# Minibinder variants against fructose-1,6-bisphosphatase

Target, fructose-1,6-bisphosphatase: MRGGSVNGFTMENSLGEFILTHPKMQLPAKRAIYSVNEGNSMYWDDWVNDYFHQLKYPGEGGKPYSARYIGSMVADAYRTLLYGGIFAYPADKKSPKGKLRILYECAPMAMVFENAGGLAINSHGERLLTVLPEHIHDRSGVFLGSKDEVQKAIDVYNKHHKK

Starting binder: GRAFLFEIMGVYFLMNDEGKILAPMDKKGLEEFIVALVAAGKVSRETAESILRIAERELSEEITRRVREAIDRVYNQ

Every structure and outcome here came from computation, not from an assay.

## 1. Glu18→Lys and Glu58→Leu

Together, these substitutions greatly weakened predicted affinity, and the variant had no reliable pose. In the binder's second helix, Glu58 had rested against target Ile136 and hydrogen-bonded to its backbone, which a leucine side chain cannot do. Loop residue Glu18 had only grazed target Ser72, but its charge reversal may also have mattered. The starting binder remained the working design.

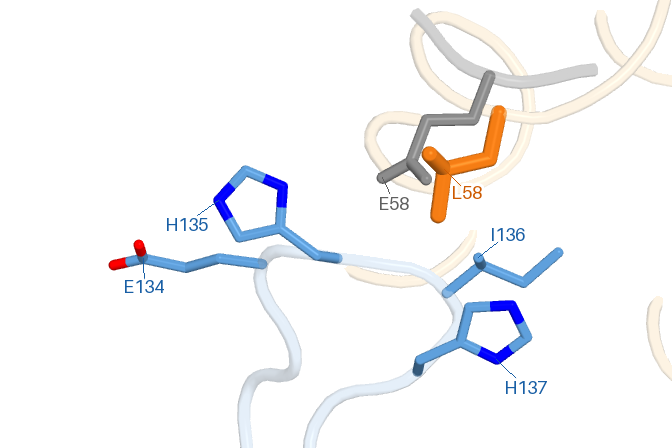
Glu58→Leu laid onto the earlier pose near target Glu134 to His137, with the old side chain gray, the new one orange and target residues blue. In every panel, a dashed line is a polar contact in that particular model; the text follows the consensus of the predictions, so the two can differ.

## 2. Val43→Trp and Ser44→Tyr

Checked in silico, this pair looked like a downgrade and was dropped. In the loop between the binder's helices, Val43 had packed against target Leu129, which Ser44 just brushed. Two large rings may have crowded this spot, though the model gave no dependable pose to confirm it.

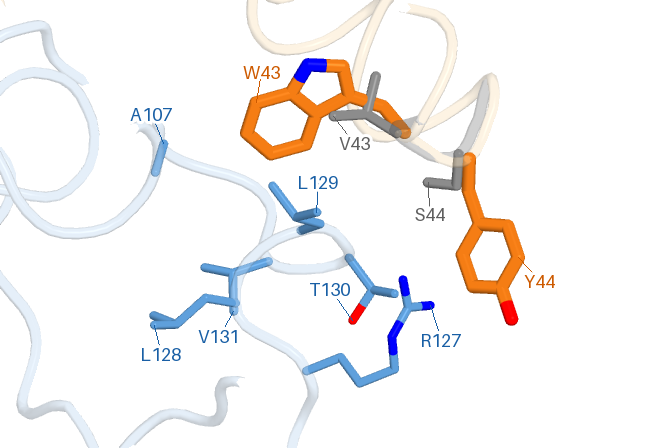
Val43→Trp and Ser44→Tyr with target Ala107 and Arg127 to Val131.

## 3. Ile54→Pro

Predicted affinity for this variant fell sharply, and it was discarded. Ile54, in the second helix, had lain against target Pro133, Glu134, His135 and Ile136. Proline lacks the amide hydrogen a helix needs, so it probably distorted the backbone as well as removing that packing. No trustworthy pose emerged.

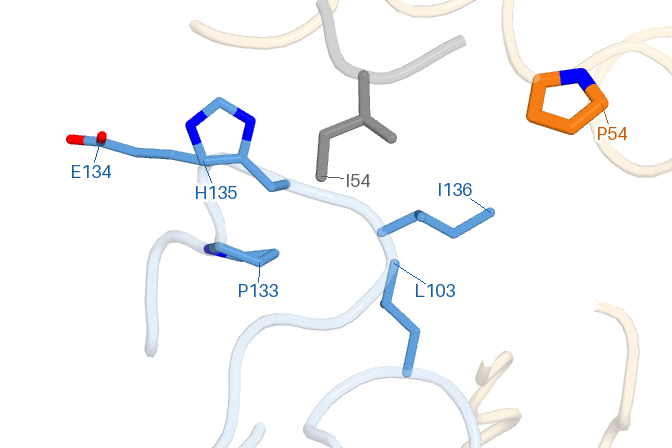
Ile54→Pro laid onto the earlier pose, with target Leu103 and Pro133 to Ile136.

## 4. Ala3→Leu and Arg57→Met

When modelled, these substitutions appeared to impair binding severely, leaving the pose uncertain. Arg57, in the second helix, had hydrogen-bonded to the backbone of target Glu134, and methionine has no side-chain donor to replace it. Ala3, just before the first strand, had lightly touched target Phe9, Thr10, Met11 and Phe18. The lost bond was a plausible cause, but was not tested alone. Neither substitution was kept.

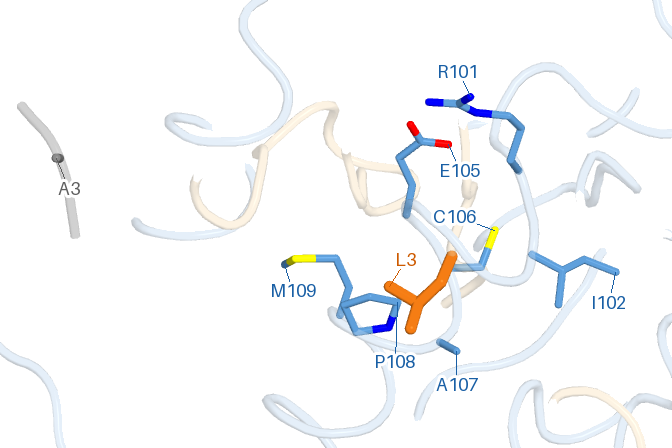
Ala3→Leu laid onto the earlier pose, with target Arg101, Ile102 and Glu105 to Met109.

## 5. Met9→Leu and Met15→Gln

The computed verdict on this pair was neutral for binding. Loop residue Met9 had skimmed target Ser5 and Asn115, whereas leucine packed against target Met111. In the second strand, Gln15 kept methionine's contact with target Val74. Binder Ile21 also gained packing on Val74, while binder Ser50 lost it on target Leu132. These changes may have offset each other, and the working design stood.

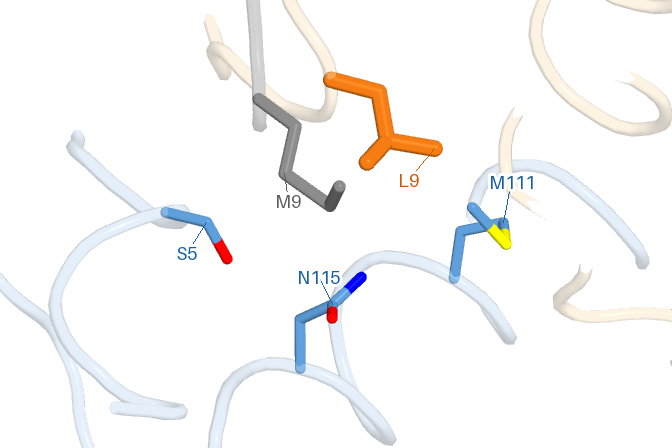
Met9→Leu with target Ser5, Met111 and Asn115.

## 6. Glu58→Ala

This substitution weakened predicted affinity and was rejected. Alanine could neither hydrogen-bond through its side chain to target Ile136 nor match glutamate's reach, and the variant lacked a convincing pose. Made alone, the change showed that the model preferred Glu58. The earlier leucine variant also fit a need for a polar tip here.

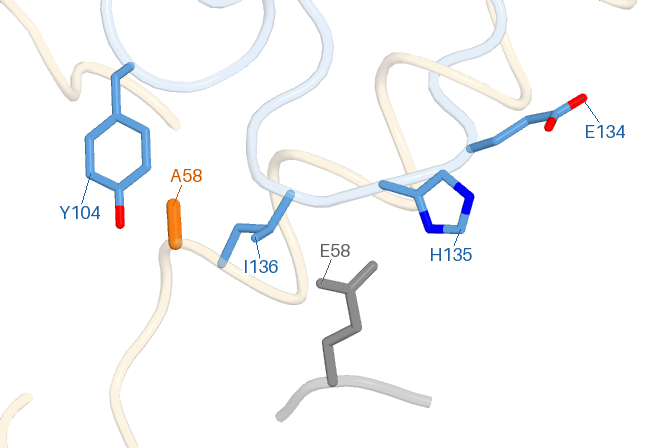
Glu58→Ala laid onto the earlier pose, with target Tyr104 and Glu134 to Ile136.

## 7. Leu30→Tyr

In silico, this substitution looked like a wash and was not adopted. Leu30, in the first helix, had packed against target Leu103, Tyr104 and Ile136. Tyrosine kept the last two, and binder Ile51 took up the contact with Leu103. The hydrophobic patch apparently stayed covered either way.

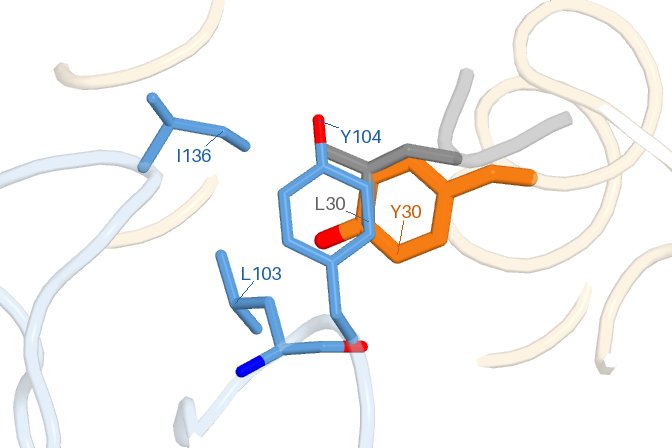
Leu30→Tyr with target Leu103, Tyr104 and Ile136.

## 8. Lys42→Gly

Predicted affinity rose substantially, and this variant became the working design. Lys42, in the loop between the helices, had packed against target Met111, while glycine only brushed target Met1 and Leu129. The new contacts lay elsewhere. Binder Ser44 formed a backbone-to-backbone hydrogen bond with target Leu129, and binder Ile51 and Leu59 packed against target Leu103 and Ile136, respectively. Glycine's small size and backbone freedom probably let the loop and following helix settle against the target.

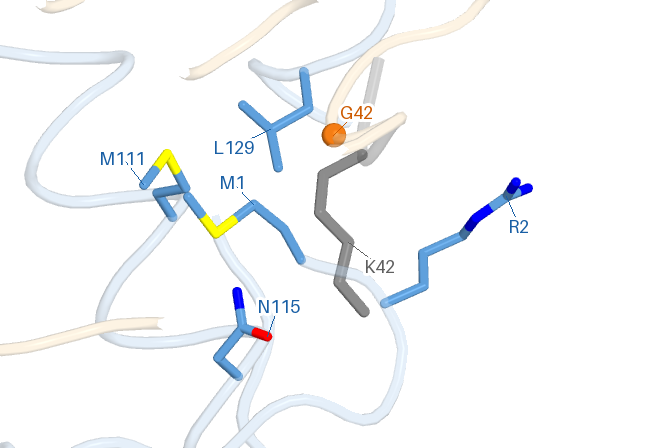
Lys42→Gly with target Met1, Arg2, Met111, Asn115 and Leu129.

## 9. Asn16→Gly and Ile21→Pro

Modelled together, these substitutions appeared to enhance binding, and both joined Gly42 in the working design. Asn16 had no stable target contact, and glycine just reached target Val74. Ile21 had grazed target Val74, Pro108 and Met109, while proline grazed target Met73 and Val74. Binder Phe6 gained packing on target Val112, and binder Ser44 on target Thr130. Glycine can ease a turn and proline can stiffen a loop, so the benefit may have been conformational, though neither could be credited separately.

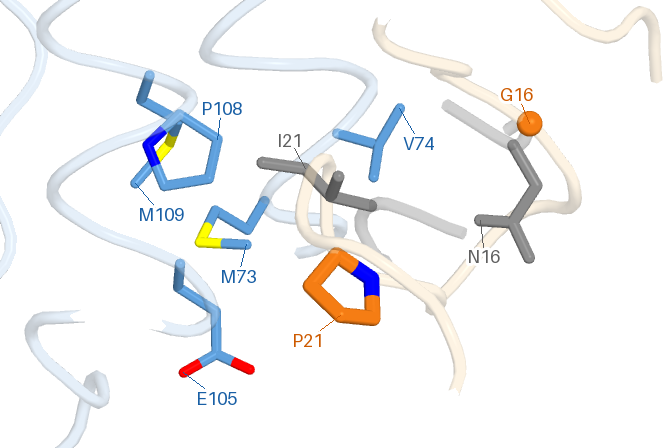
Ile21→Pro and Asn16→Gly with target Met73, Val74, Glu105, Pro108 and Met109.

## 10. Ala3→Trp and Ile8→Gln

This pair was computed to be neutral for binding, although the pose shifted. Ala3 had made a backbone hydrogen bond with target Met11 and packed against target Phe18; tryptophan lay against target Met111 instead. Ile8, in the first strand, had contacted target Val6, Met111, Val112 and Asn115, whereas glutamine held no steady contact. Binder Leu5 also lost its backbone bond to target Phe9. The contacts did not explain why such losses cost so little, and the pair was set aside.

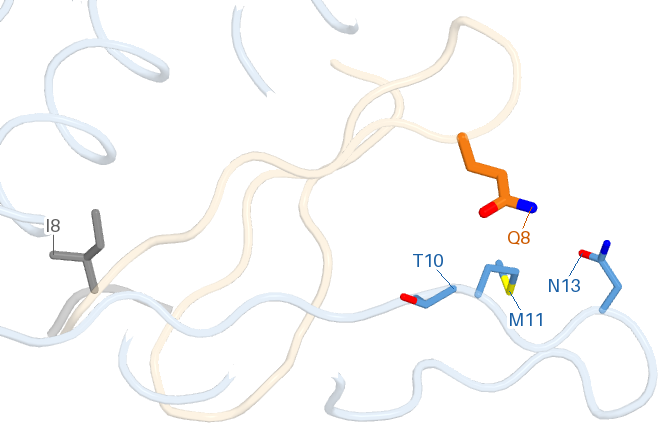
Ile8→Gln, with the old binder laid onto the new pose, near target Thr10, Met11 and Asn13.

## 11. Val43→Met and Leu59→Val

These substitutions reduced predicted affinity and were not retained. Met43 still packed against target Leu129, but the shorter Val59, just past the second helix, barely reached target Ile136, where leucine had packed. Binder Leu30 and Phe33 lost their respective contacts with target Leu103 and Ala107, although other contacts formed. Either added length at 43 or lost reach at 59 could have been responsible.

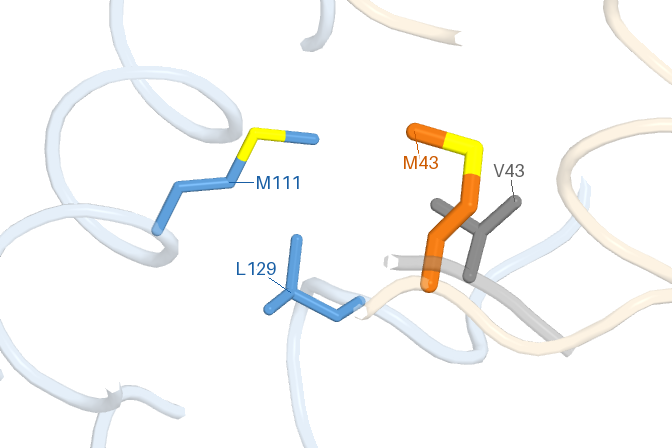
Val43→Met with target Met111 and Leu129.

## 12. Val43→Gly

The in silico check showed little difference, so Val43 stayed. Glycine gave up valine's packing on target Leu129, merely brushing it and target Thr130, and binder Ser44 lost its backbone bond to Leu129. In possible compensation, the backbone of binder Gly42 hydrogen-bonded to target Arg127, and binder Leu22 packed against target Pro108. Valine's side chain therefore seemed dispensable.

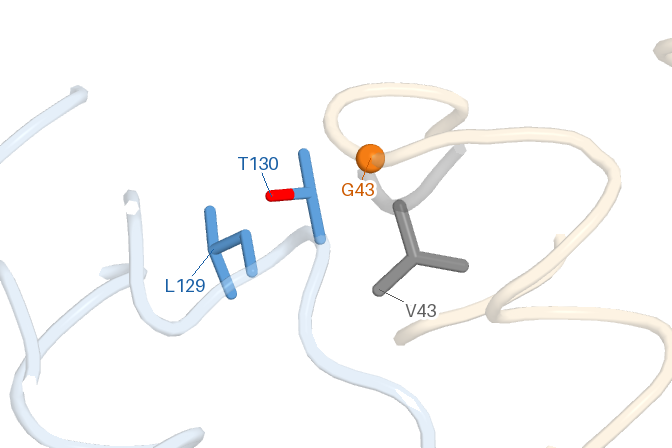
Val43→Gly with target Leu129 and Thr130.

## 13. Glu18→Asp and Thr47→Leu

Predicted affinity dropped steeply for this variant, which was discarded. Neither residue at binder position 18 made a steady contact. Thr47, in the second helix, had hydrogen-bonded to the backbone of target Thr130 and Val131. Leucine replaced those bonds with packing against target Leu129, Leu132 and Pro133, and binder Leu30, Phe33 and Val43 each lost a contact. Losing the hydroxyl was the likelier cause, but both variants altering Glu18 fared badly, so that position could not be cleared.

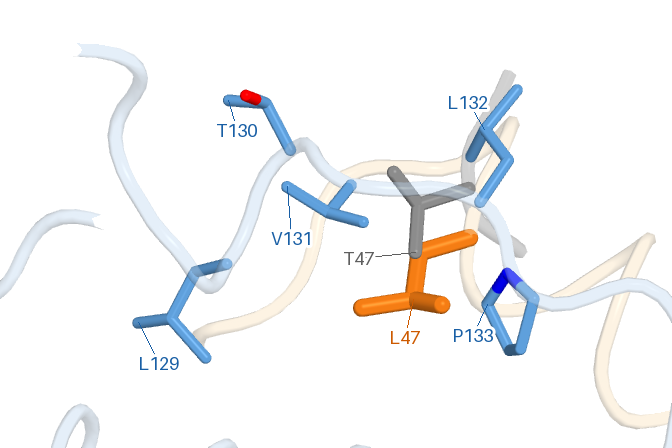
Thr47→Leu with target Leu129 to Pro133.

## 14. Ser44→Phe

In the model, this substitution appeared to impair binding severely, and it was rejected. Phenylalanine still packed against target Thr130 but lost serine's backbone bond to target Leu129. Binder Val43 also lost its packing on Leu129, and the first helix's contacts rearranged. The ring probably displaced the loop, consistent with the earlier variant carrying Tyr44.

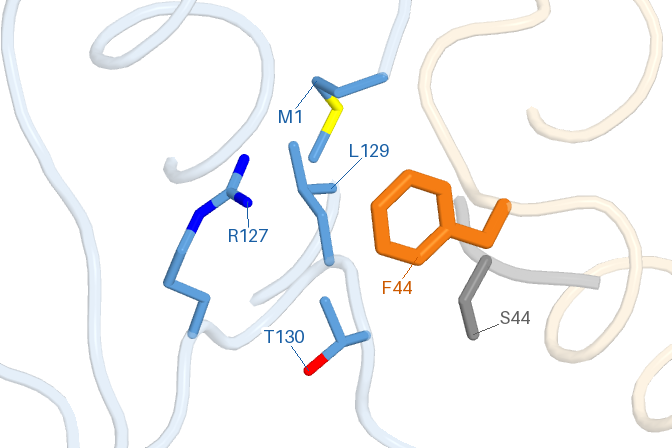
Ser44→Phe with target Met1, Arg127, Leu129 and Thr130.

## 15. Gly41→Ala

The computed verdict here was strongly destabilizing for binding, so Gly41 stayed. Glycine had lightly touched target Met1 and Arg2; alanine touched only Arg2, and binder Ser44 lost its packing on target Thr130. Such small contact changes hardly explained so large an effect. The loop may have needed a backbone conformation that only glycine adopts easily.

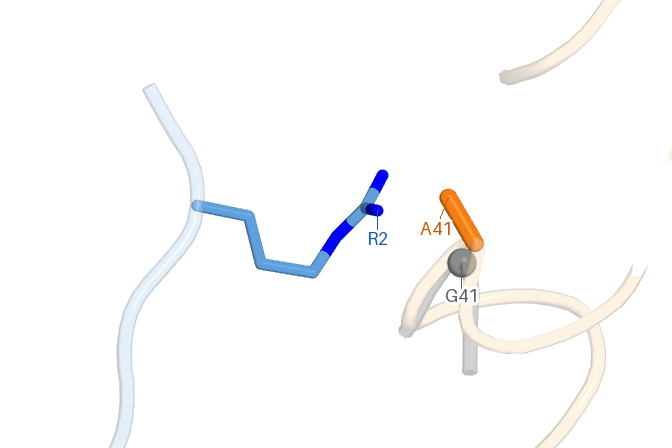
Gly41→Ala beside target Arg2.

## 16. Ser44→Val

This substitution lowered predicted affinity and was not kept. Valine preserved both the backbone bond to target Leu129 and the packing on target Thr130, yet the pose shifted. Binder Thr47 lost its packing on Thr130, and the first helix traded contacts. The backbone bond alone was evidently insufficient. Serine's small size, or its hydroxyl's ability to cap the following helix, could explain why every variant replacing it fared worse.

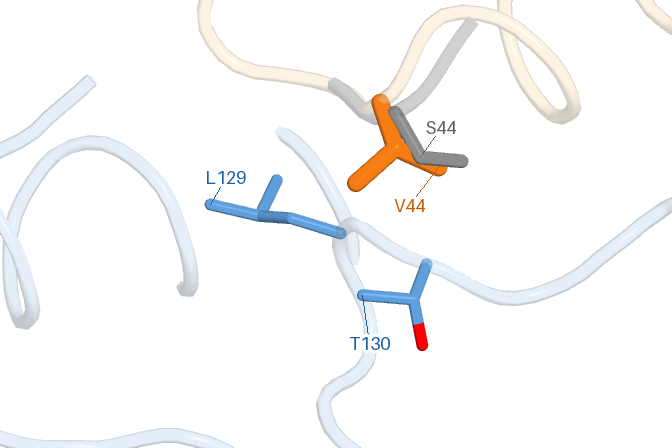
Ser44→Val with target Leu129 and Thr130.

## The resulting design

The best design came from variant 9 and carried Asn16→Gly, Ile21→Pro and Lys42→Gly. It was predicted to bind far better than the starting binder, with a confidently modelled interface.

Final binder: GRAFLFEIMGVYFLMGDEGKPLAPMDKKGLEEFIVALVAAGGVSRETAESILRIAERELSEEITRRVREAIDRVYNQ

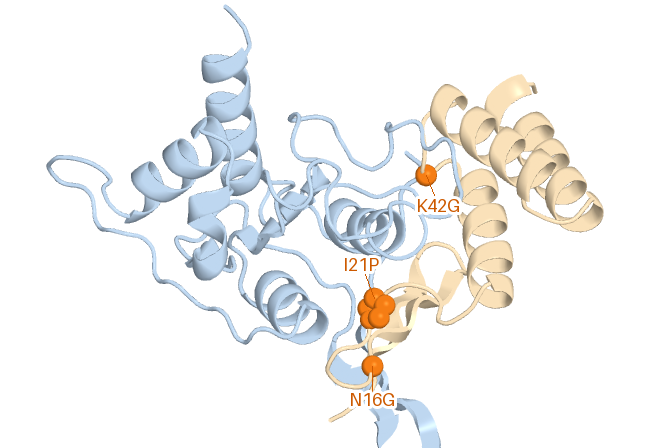
The final complex, with the target pale blue, the binder pale orange and side chains differing from the start as orange spheres.

## What the predictions favored

The preferred pose paired the backbones of binder Ala3 and Leu5 with target Met11 and Phe9. Hydrophobic binder residues covered the neighboring surface: Phe4 and Phe6 met target Tyr78, Ile8 and Leu37 met target Met111, and Phe13 and Phe33 met target Pro108. Most of these were never varied, and Ile8 was replaced in one neutral pair, so their necessity remained open. Against target Leu103, Tyr104 and Ile136, binder position 30 accepted leucine or tyrosine.

Along target Leu129 to Ile136, the predictions favored polar side chains able to bond to exposed backbone: binder Thr47, Arg57 and Glu58, with only Glu58 tested alone. Nonpolar binder Ile54 and Leu59 supplied packing alongside them.

The connecting loop did best with glycine at binder positions 41 and 42, valine or glycine at 43, and serine at 44. Gly16 and Pro21 were favored as a pair. The predictions argued against enlarging positions 41 or 44, putting proline within the second helix, or exchanging that helix's hydrogen-bonding side chains for hydrophobic ones.